Researcher: The target is Mini-ribonuclease 3 from Bacillota: MNRDAFPNGQLPGSLELAYLGDTLWDLMVRTRLVRKGGRMRDLHRAAVKQVCAKAQSDALARIEAALTEEESAVVRRARNAKQTPPRNADPGDYHRATALEALVGWLYLNGQTARMDELMNAALPEEK

The starting antibody Fv, with heavy (HC) and light (LC) chains each numbered sequentially, is: VH: QITLKESGPTLVKPTQTLTLTCTVSGFSLTKYSVHWIRQPPGKALEWLGVIWWLGDKRYNAAFMSRLTITKDNSKNQVVLTMNNMDPVDTATYYCARKTDGKRGFAYWGQGTLVTVSS VL: DIQMTQSPSSLSASVGDRVTITCKASQDISSFLAWYQQKPGKAPKLLIYDASKLQTGVPDRFSGSGYGTDFTFTISSLQPEDIATYFCQQYYSFPVTFGQGTKLEIK

Predicted complex (target, then binder):
Amino acid sequence: MNRDAFPNGQLPGSLELAYLGDTLWDLMVRTRLVRKGGRMRDLHRAAVKQVCAKAQSDALARIEAALTEEESAVVRRARNAKQTPPRNADPGDYHRATALEALVGWLYLNGQTARMDELMNAALPEEK
Amino acid sequence: QITLKESGPTLVKPTQTLTLTCTVSGFSLTKYSVHWIRQPPGKALEWLGVIWWLGDKRYNAAFMSRLTITKDNSKNQVVLTMNNMDPVDTATYYCARKTDGKRGFAYWGQGTLVTVSS
Amino acid sequence: DIQMTQSPSSLSASVGDRVTITCKASQDISSFLAWYQQKPGKAPKLLIYDASKLQTGVPDRFSGSGYGTDFTFTISSLQPEDIATYFCQQYYSFPVTFGQGTKLEIK
């Protein structure tokens, strides 16, 4: 369905997928935090921690072995996409964060929301 | 019909370099990754590494100082090179591929026993 | 690395028995676990993936369950051709790791 909105039914490139996935990841993290409950300032701080490039890089590392061949291809293509990280960002973390976001965007546009939820829950840190 | 087959020497002396070739058929190395996995006699399987279809690789940290995985897409070959072999490296060596759209190794070569002894 | 601990290490059962093997991961691996059958001198055969899903062509007497750290593999009615070693594998994180196996024999 979402795929049909693009020219020739082709999905966008890796950076465009990550652009979309950035919003989706943030939405999914915040949704999970709201369901747990708590004070808004605590929810905000937790969300900021989980959406930063380092946290996304760690999240990808936790699930990388669980990816299908097709999902792995999306991730590695996005890791190798040419981009200039911000000066204050670790380049490896930034590239891995982009790859996680591209995976999320790709799953969304393919209509695989159940898979998105499965991977996100596996990728986020355990709560204590 | 998807097949993988390991070939190479079955006897290697300590300190020598092992080179094994995985020849694949029924699928393209430009679309699928190939993993190397070994099994010492009577022991658990050990994952050695993977080469993905774009050529990037990942190695098990326990072996990465002496392990190299390369491939030739046109020859349908994936090559394992392991330096400085030791008798503890005696094992059956497999190459393997995951199934389409699923996880887990559904396709395995028959394996080749490599014995490391003086 | 994630350790996979199986129990029992070996077991003996009669044809028709229900057989249960367990696998425990040293950390939460979600449902990212596979079960394999391996007969002597042969490559492993994938039976179960994602903890509970049956691989194509595998008889439905084989099943799996579990989530997190504790996983169970069951043969509902043991058949003579089921003599093999069975082991689990996690694919939550690299390096993927395997259980040491459970050797299953027929009485």

Modeller: All structures and outcomes here are computed predictions, and none has been checked by experiment.

Researcher: Is the binder worse after HC S33K than at the start?

Modeller: Yes, it is predicted to bind far worse. HC Ser33, in CDR-H1, hydrogen-bonds to target Glu69 through both backbone and side chain. Lysine cannot be placed reliably, so I can only infer that it suits this close pairing poorly. The start remains the running best.

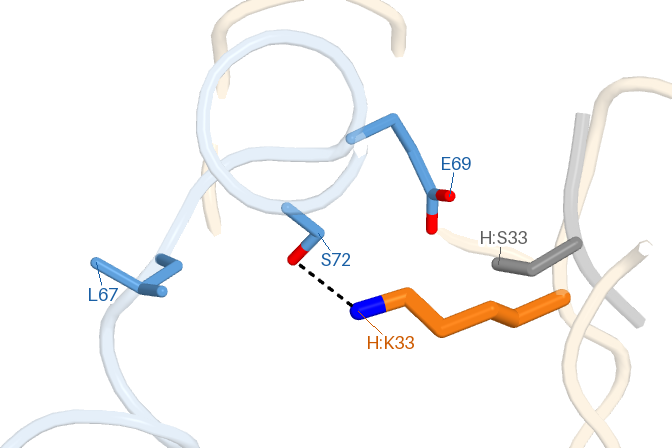
HC S33K, with the old side chain gray, the new one orange, and target Leu67, Glu69 and Ser72 blue. Each close-up shows one of several predicted models, with close polar atoms joined by dashes; only those that persist from model to model count as bonds in the text.

Researcher: Identify the impact of HC L54D on binding strength.

Modeller: Predicted strength increases, making this the running best. The CDR-H2 leucine has no stable contact, whereas aspartate lies against target Arg76, forms a salt bridge with it and hydrogen-bonds to target Asn80. HC Asp56 also gains a bridge to target Arg79. Negative charge appears to suit this basic patch.

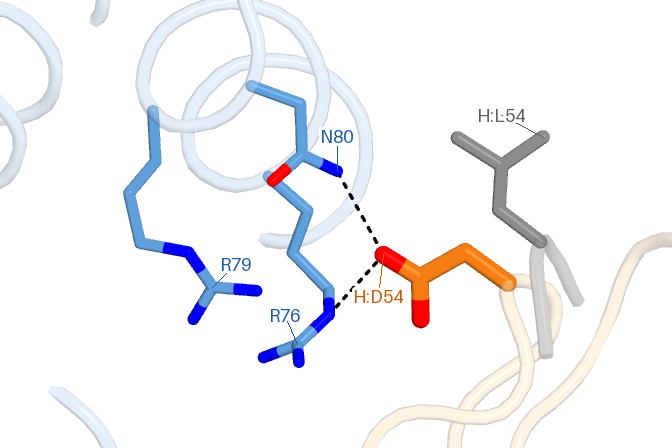
HC L54D with target Arg76, Arg79 and Asn80.

Researcher: Which direction does binding move with HC G101I?

Modeller: Sharply downward, in the prediction. HC Gly101, in CDR-H3, only grazes target Thr68, and isoleucine's placement is uncertain. The loop may need glycine's flexibility, but the contacts do not establish that.

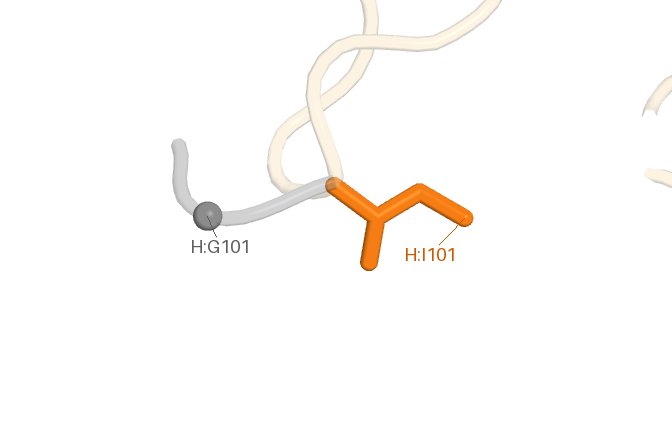
HC G101I, with no target residue near enough to be drawn.

Researcher: I only have budget for variants that improve binding. Does LC Y92A qualify?

Modeller: It qualifies; predicted binding goes up, and it joins the running best. The CDR-L3 tyrosine rests on target Ala122 and hydrogen-bonds to its backbone. Alanine instead makes backbone-to-backbone hydrogen bonds with target Glu64 and Ala65. Removing the ring probably lets the main chains meet.

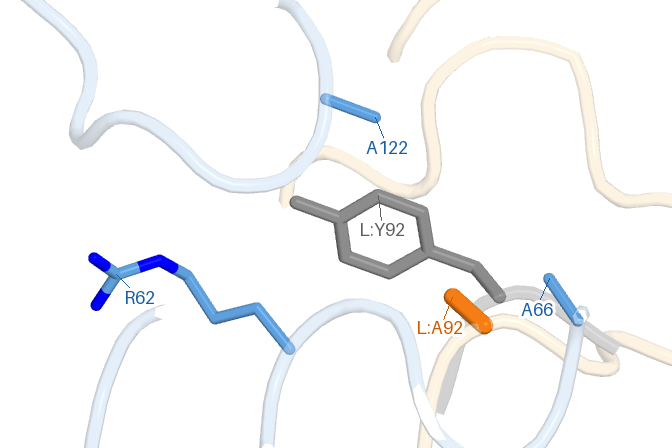
LC Y92A with target Arg62, Ala66 and Ala122.

Researcher: Is the binder worse than the running best after HC S33T with HC G101A?

Modeller: Yes, it is predicted to bind far worse. Threonine keeps both of serine's bonds to target Glu69, and alanine, like glycine, skims target Thr68. HC Arg103 loses contact with target Ala66, which hardly explains so large a drop, and neither replacement can be blamed alone.

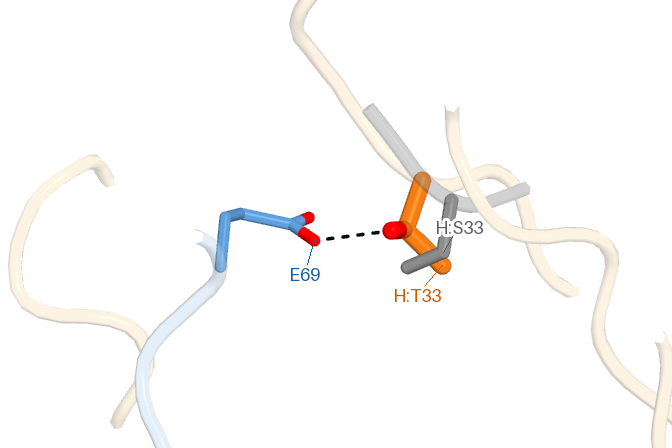
HC S33T with target Glu69.

Researcher: What is the impact of HC G101L with LC F94W?

Modeller: Modelled binding strength decreases. Leucine still only brushes target Thr68, while tryptophan covers target Glu64 and Ala65 as phenylalanine does. Elsewhere, HC Arg103 leaves target Ala66, LC Phe32 leaves target Glu118, and HC Arg58 nears the like-charged target Arg79. The added bulk may shift the fit.

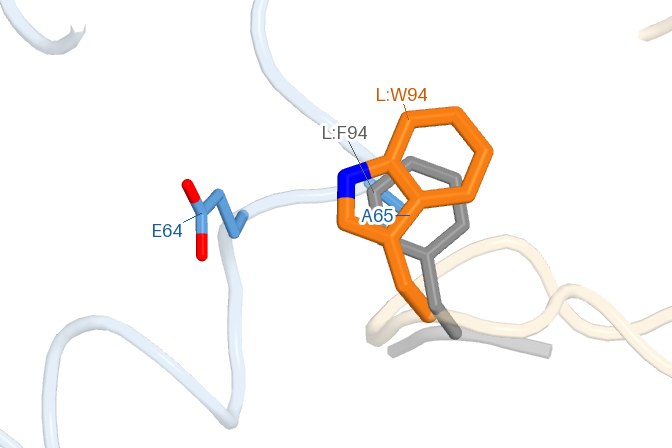
LC F94W with target Glu64 and Ala65.

Researcher: Which way does binding move with HC R58I and LC F32N?

Modeller: Steeply downward, as computed. Isoleucine gives up the salt bridge from HC Arg58 to target Glu64. LC Phe32, in CDR-L1, lies across target Ala66, Glu118 and Ala122, whereas the smaller, polar asparagine scarcely reaches Ala66. LC Ala92 also loses its backbone bonds. Either replacement could be costly.

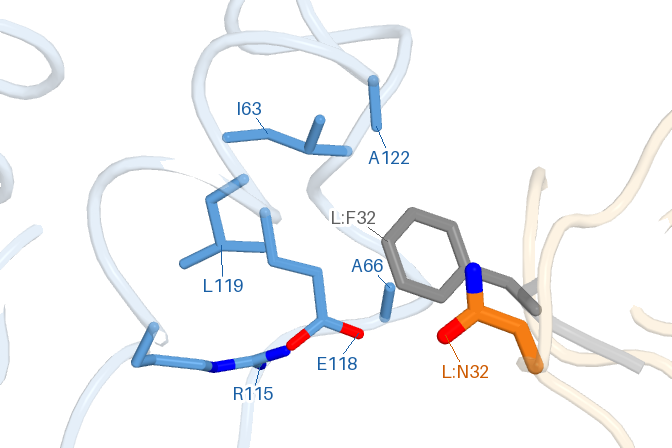
LC F32N with target Ala66, Glu118, Ala122 and their neighbours.

Researcher: Does LC S30M earn a place in my budget?

Modeller: It doesn't; predicted binding falls a long way. Serine and methionine at this CDR-L1 position both touch target Ala122. However, LC Ala92 loses its bond to target Glu64 and LC Ser93 leaves target Arg62, suggesting that the longer side chain disturbs neighbouring CDR-L3.

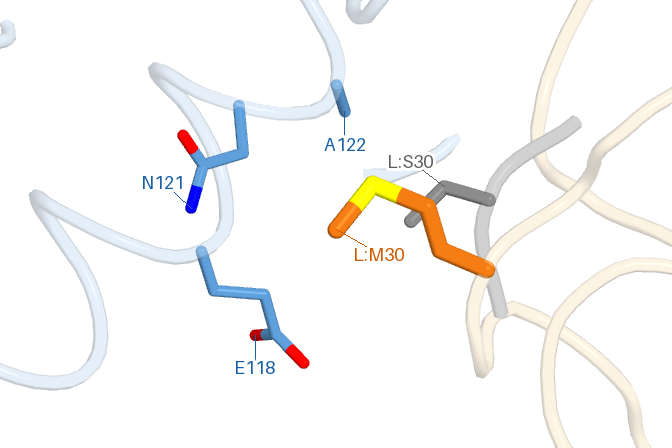
LC S30M with target Glu118, Asn121 and Ala122.

Researcher: Is the binder worse after HC W52E with LC D28K?

Modeller: No, it is expected to bind about the same. HC Trp52 rests against target Arg76; glutamate loses that contact and sits near the similarly negative target Glu69. Lysine keeps the contact of LC Asp28 with target Glu126 while removing a like-charge pairing. The effects may cancel, and neither replacement is kept.

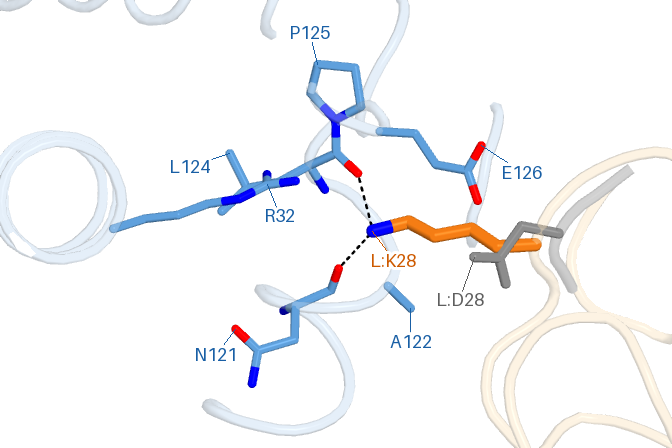
LC D28K with target Glu126 and nearby residues, including Ala122 and Pro125.

Researcher: Identify the impact of HC R103E.

Modeller: Predicted strength is essentially unaffected. The CDR-H3 arginine touches target Ala66 but sits near the positive target Arg115. Glutamate trades that contact for a salt bridge with Arg115. Better charge matching brings no evident net gain, so arginine stays.

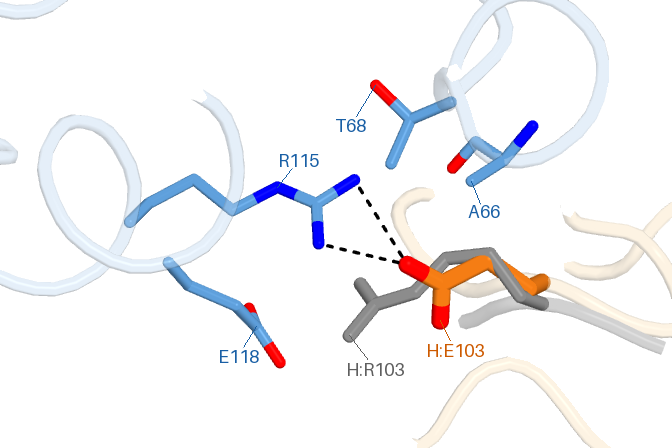
HC R103E with target Ala66, Thr68, Arg115 and Glu118.

Researcher: Which direction does binding move with LC S93W?

Modeller: Downward, by a large predicted margin. Serine touches target Arg62, and tryptophan reaches target Ala61 as well, but LC Ala92 loses its backbone bonds to target Glu64 and Ala65. The bulky ring plausibly holds CDR-L3 away from the helix.

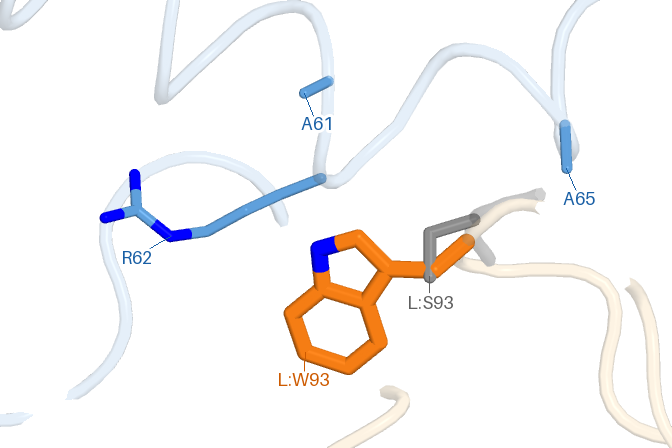
LC S93W with target Ala61, Arg62 and Ala65.

Researcher: Does HC K102G with LC A92L qualify for my budget?

Modeller: It qualifies; modelled binding goes up, and both enter the running best. HC Lys102 has no lasting contact, while glycine lightly brushes target Ala65 through Thr68. Leucine adds packing against target Arg62 and Ile63, and its backbone bonds shift from target Glu64 and Ala65 to Ala65 and Ala66. LC Phe32 gains target Leu119, and LC Ser93 bonds to the backbone of target Arg62. Leucine seems to add nonpolar contact while still letting the main chains pair, though this trial cannot divide the credit.

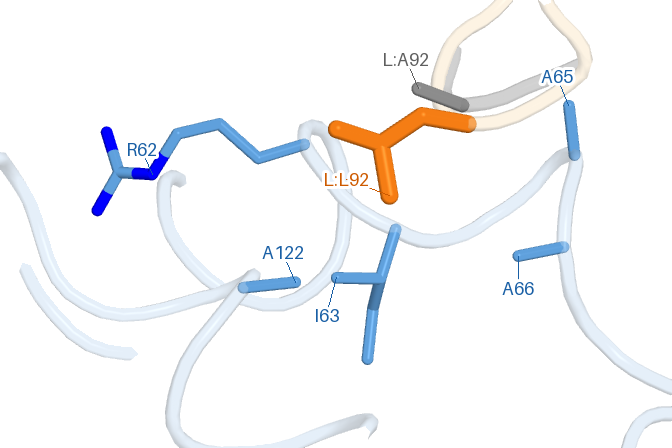
LC A92L with target Arg62, Ile63, Ala65, Ala66 and Ala122.

Researcher: Is the binder worse after HC S33D than the running best is?

Modeller: Yes, it is predicted to bind worse. Both of serine's hydrogen bonds to target Glu69 disappear, and aspartate puts a negative charge beside that glutamate, probably repelling it.

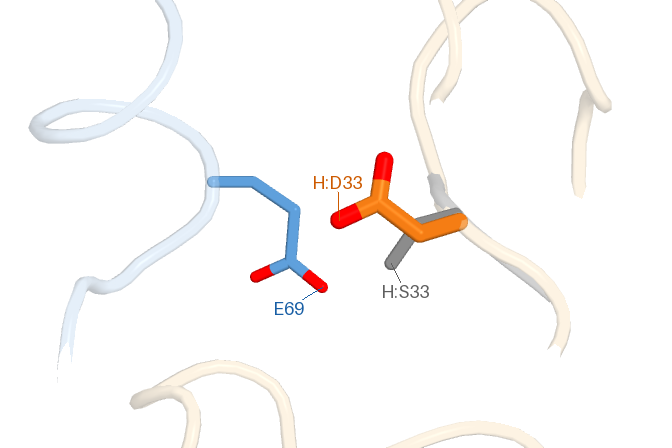
HC S33D with target Glu69.

Researcher: What impact do LC F32V and LC L92Q have together?

Modeller: Computed binding strength decreases greatly. Valine merely grazes target Ala66, where phenylalanine covers Ala66, Glu118, Leu119 and Ala122. Glutamine touches and hydrogen-bonds to target Arg62 but loses leucine's contact with target Ile63, and its backbone bonds revert to target Glu64 and Ala65. Lost hydrophobic packing is a likely cause, though neither replacement is isolated.

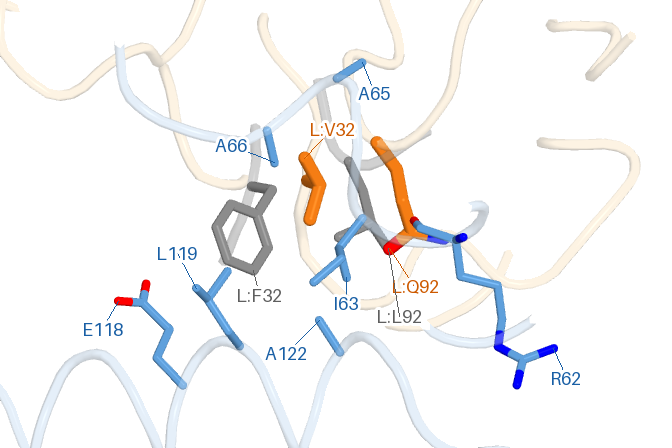
LC L92Q and LC F32V with target residues including Arg62, Ile63, Ala66 and Leu119.

Researcher: Which way does binding move with LC S30V?

Modeller: Nowhere; the prediction stays about flat, and serine is retained. Valine settles against target Ala122, which serine now only skims. This compact side chain seems tolerated, unlike the longer methionine in the earlier design.

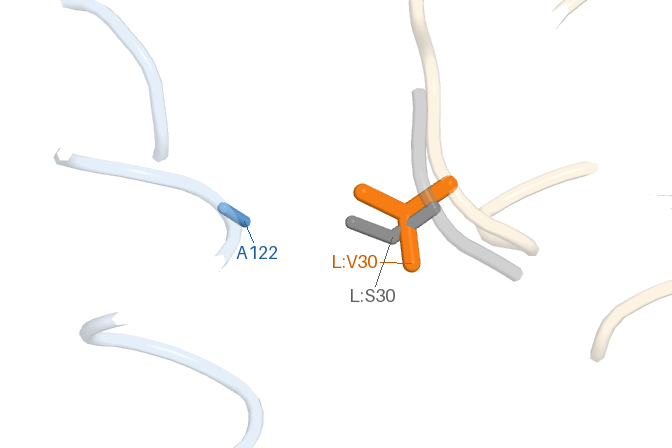
LC S30V with target Ala122.

Researcher: Is HC Y32N with HC D56T worth my budget?

Modeller: It isn't; predicted binding is flat. Asparagine largely gives up tyrosine's contact with target Glu69. Threonine still touches target Arg76 but loses aspartate's salt bridges to Arg76 and Arg79. HC Arg103 gains a bridge to target Glu118, which may compensate.

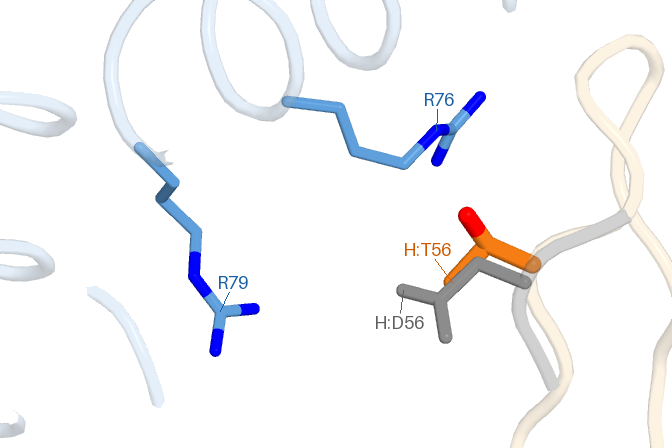
HC D56T with target Arg76 and Arg79.

Researcher: Is the binder worse after LC Y91F?

Modeller: No, it is modelled to bind about the same, and tyrosine stays. Both CDR-L3 residues bond to target Ala66 backbone to backbone, so the hydroxyl appears dispensable. HC Arg103 again gains a bridge to target Glu118, without evident benefit.

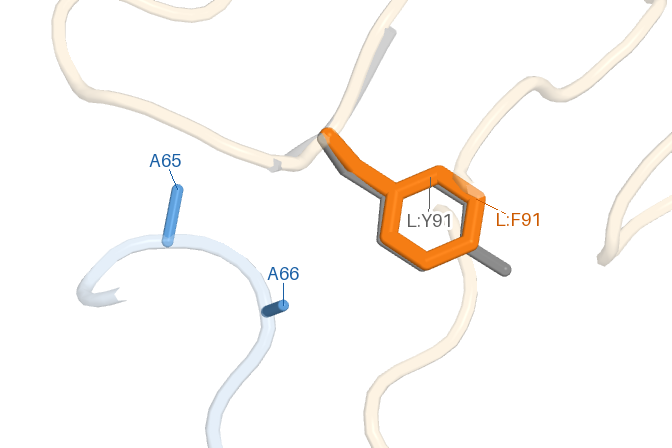
LC Y91F with target Ala65 and Ala66.

Researcher: Which design is best overall?

Modeller: The one carrying HC L54D, HC K102G and LC Y92L, reached through alanine. It is predicted to bind far better than the start, with a confidently modelled interface: VH: QITLKESGPTLVKPTQTLTLTCTVSGFSLTKYSVHWIRQPPGKALEWLGVIWWDGDKRYNAAFMSRLTITKDNSKNQVVLTMNNMDPVDTATYYCARKTDGGRGFAYWGQGTLVTVSS VL: DIQMTQSPSSLSASVGDRVTITCKASQDISSFLAWYQQKPGKAPKLLIYDASKLQTGVPDRFSGSGYGTDFTFTISSLQPEDIATYFCQQYLSFPVTFGQGTKLEIK

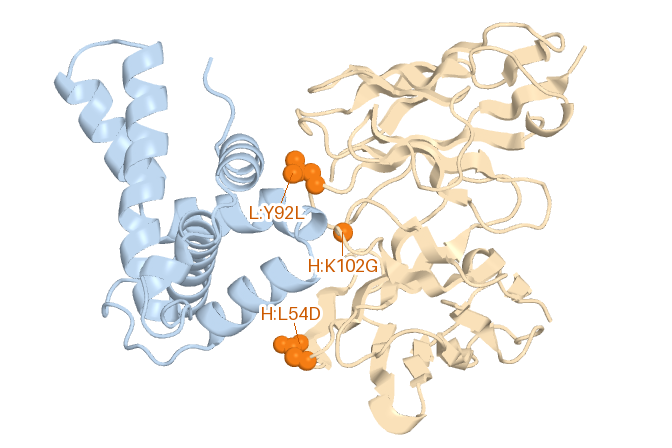
The final complex, with the target pale blue, the binder pale orange and side chains that differ from the start as orange spheres.

Researcher: What does this target want from a binder?

Modeller: The predictions favor a CDR-L3 backbone lying close along target Arg62 to Ala66, with leucine at LC 92 and a small serine at LC 93. Beside it, aromatic LC Phe32 covers target Ala66, Leu119 and Ala122, although the evidence for both Leu92 and Phe32 on the LC comes from paired replacements. On the HC, they favor Ser33 bonding to target Glu69, Asp54 facing target Arg76, and glycine at 101 and perhaps 102. The bridge from HC Arg58 to target Glu64 may also matter.

They argue against charged side chains at HC 33, long or bulky ones at LC 30 and LC 93, and shrinking LC Phe32. An extra salt bridge or side-chain contact does not reliably improve predicted binding, especially when it costs the backbone bonds of CDR-L3.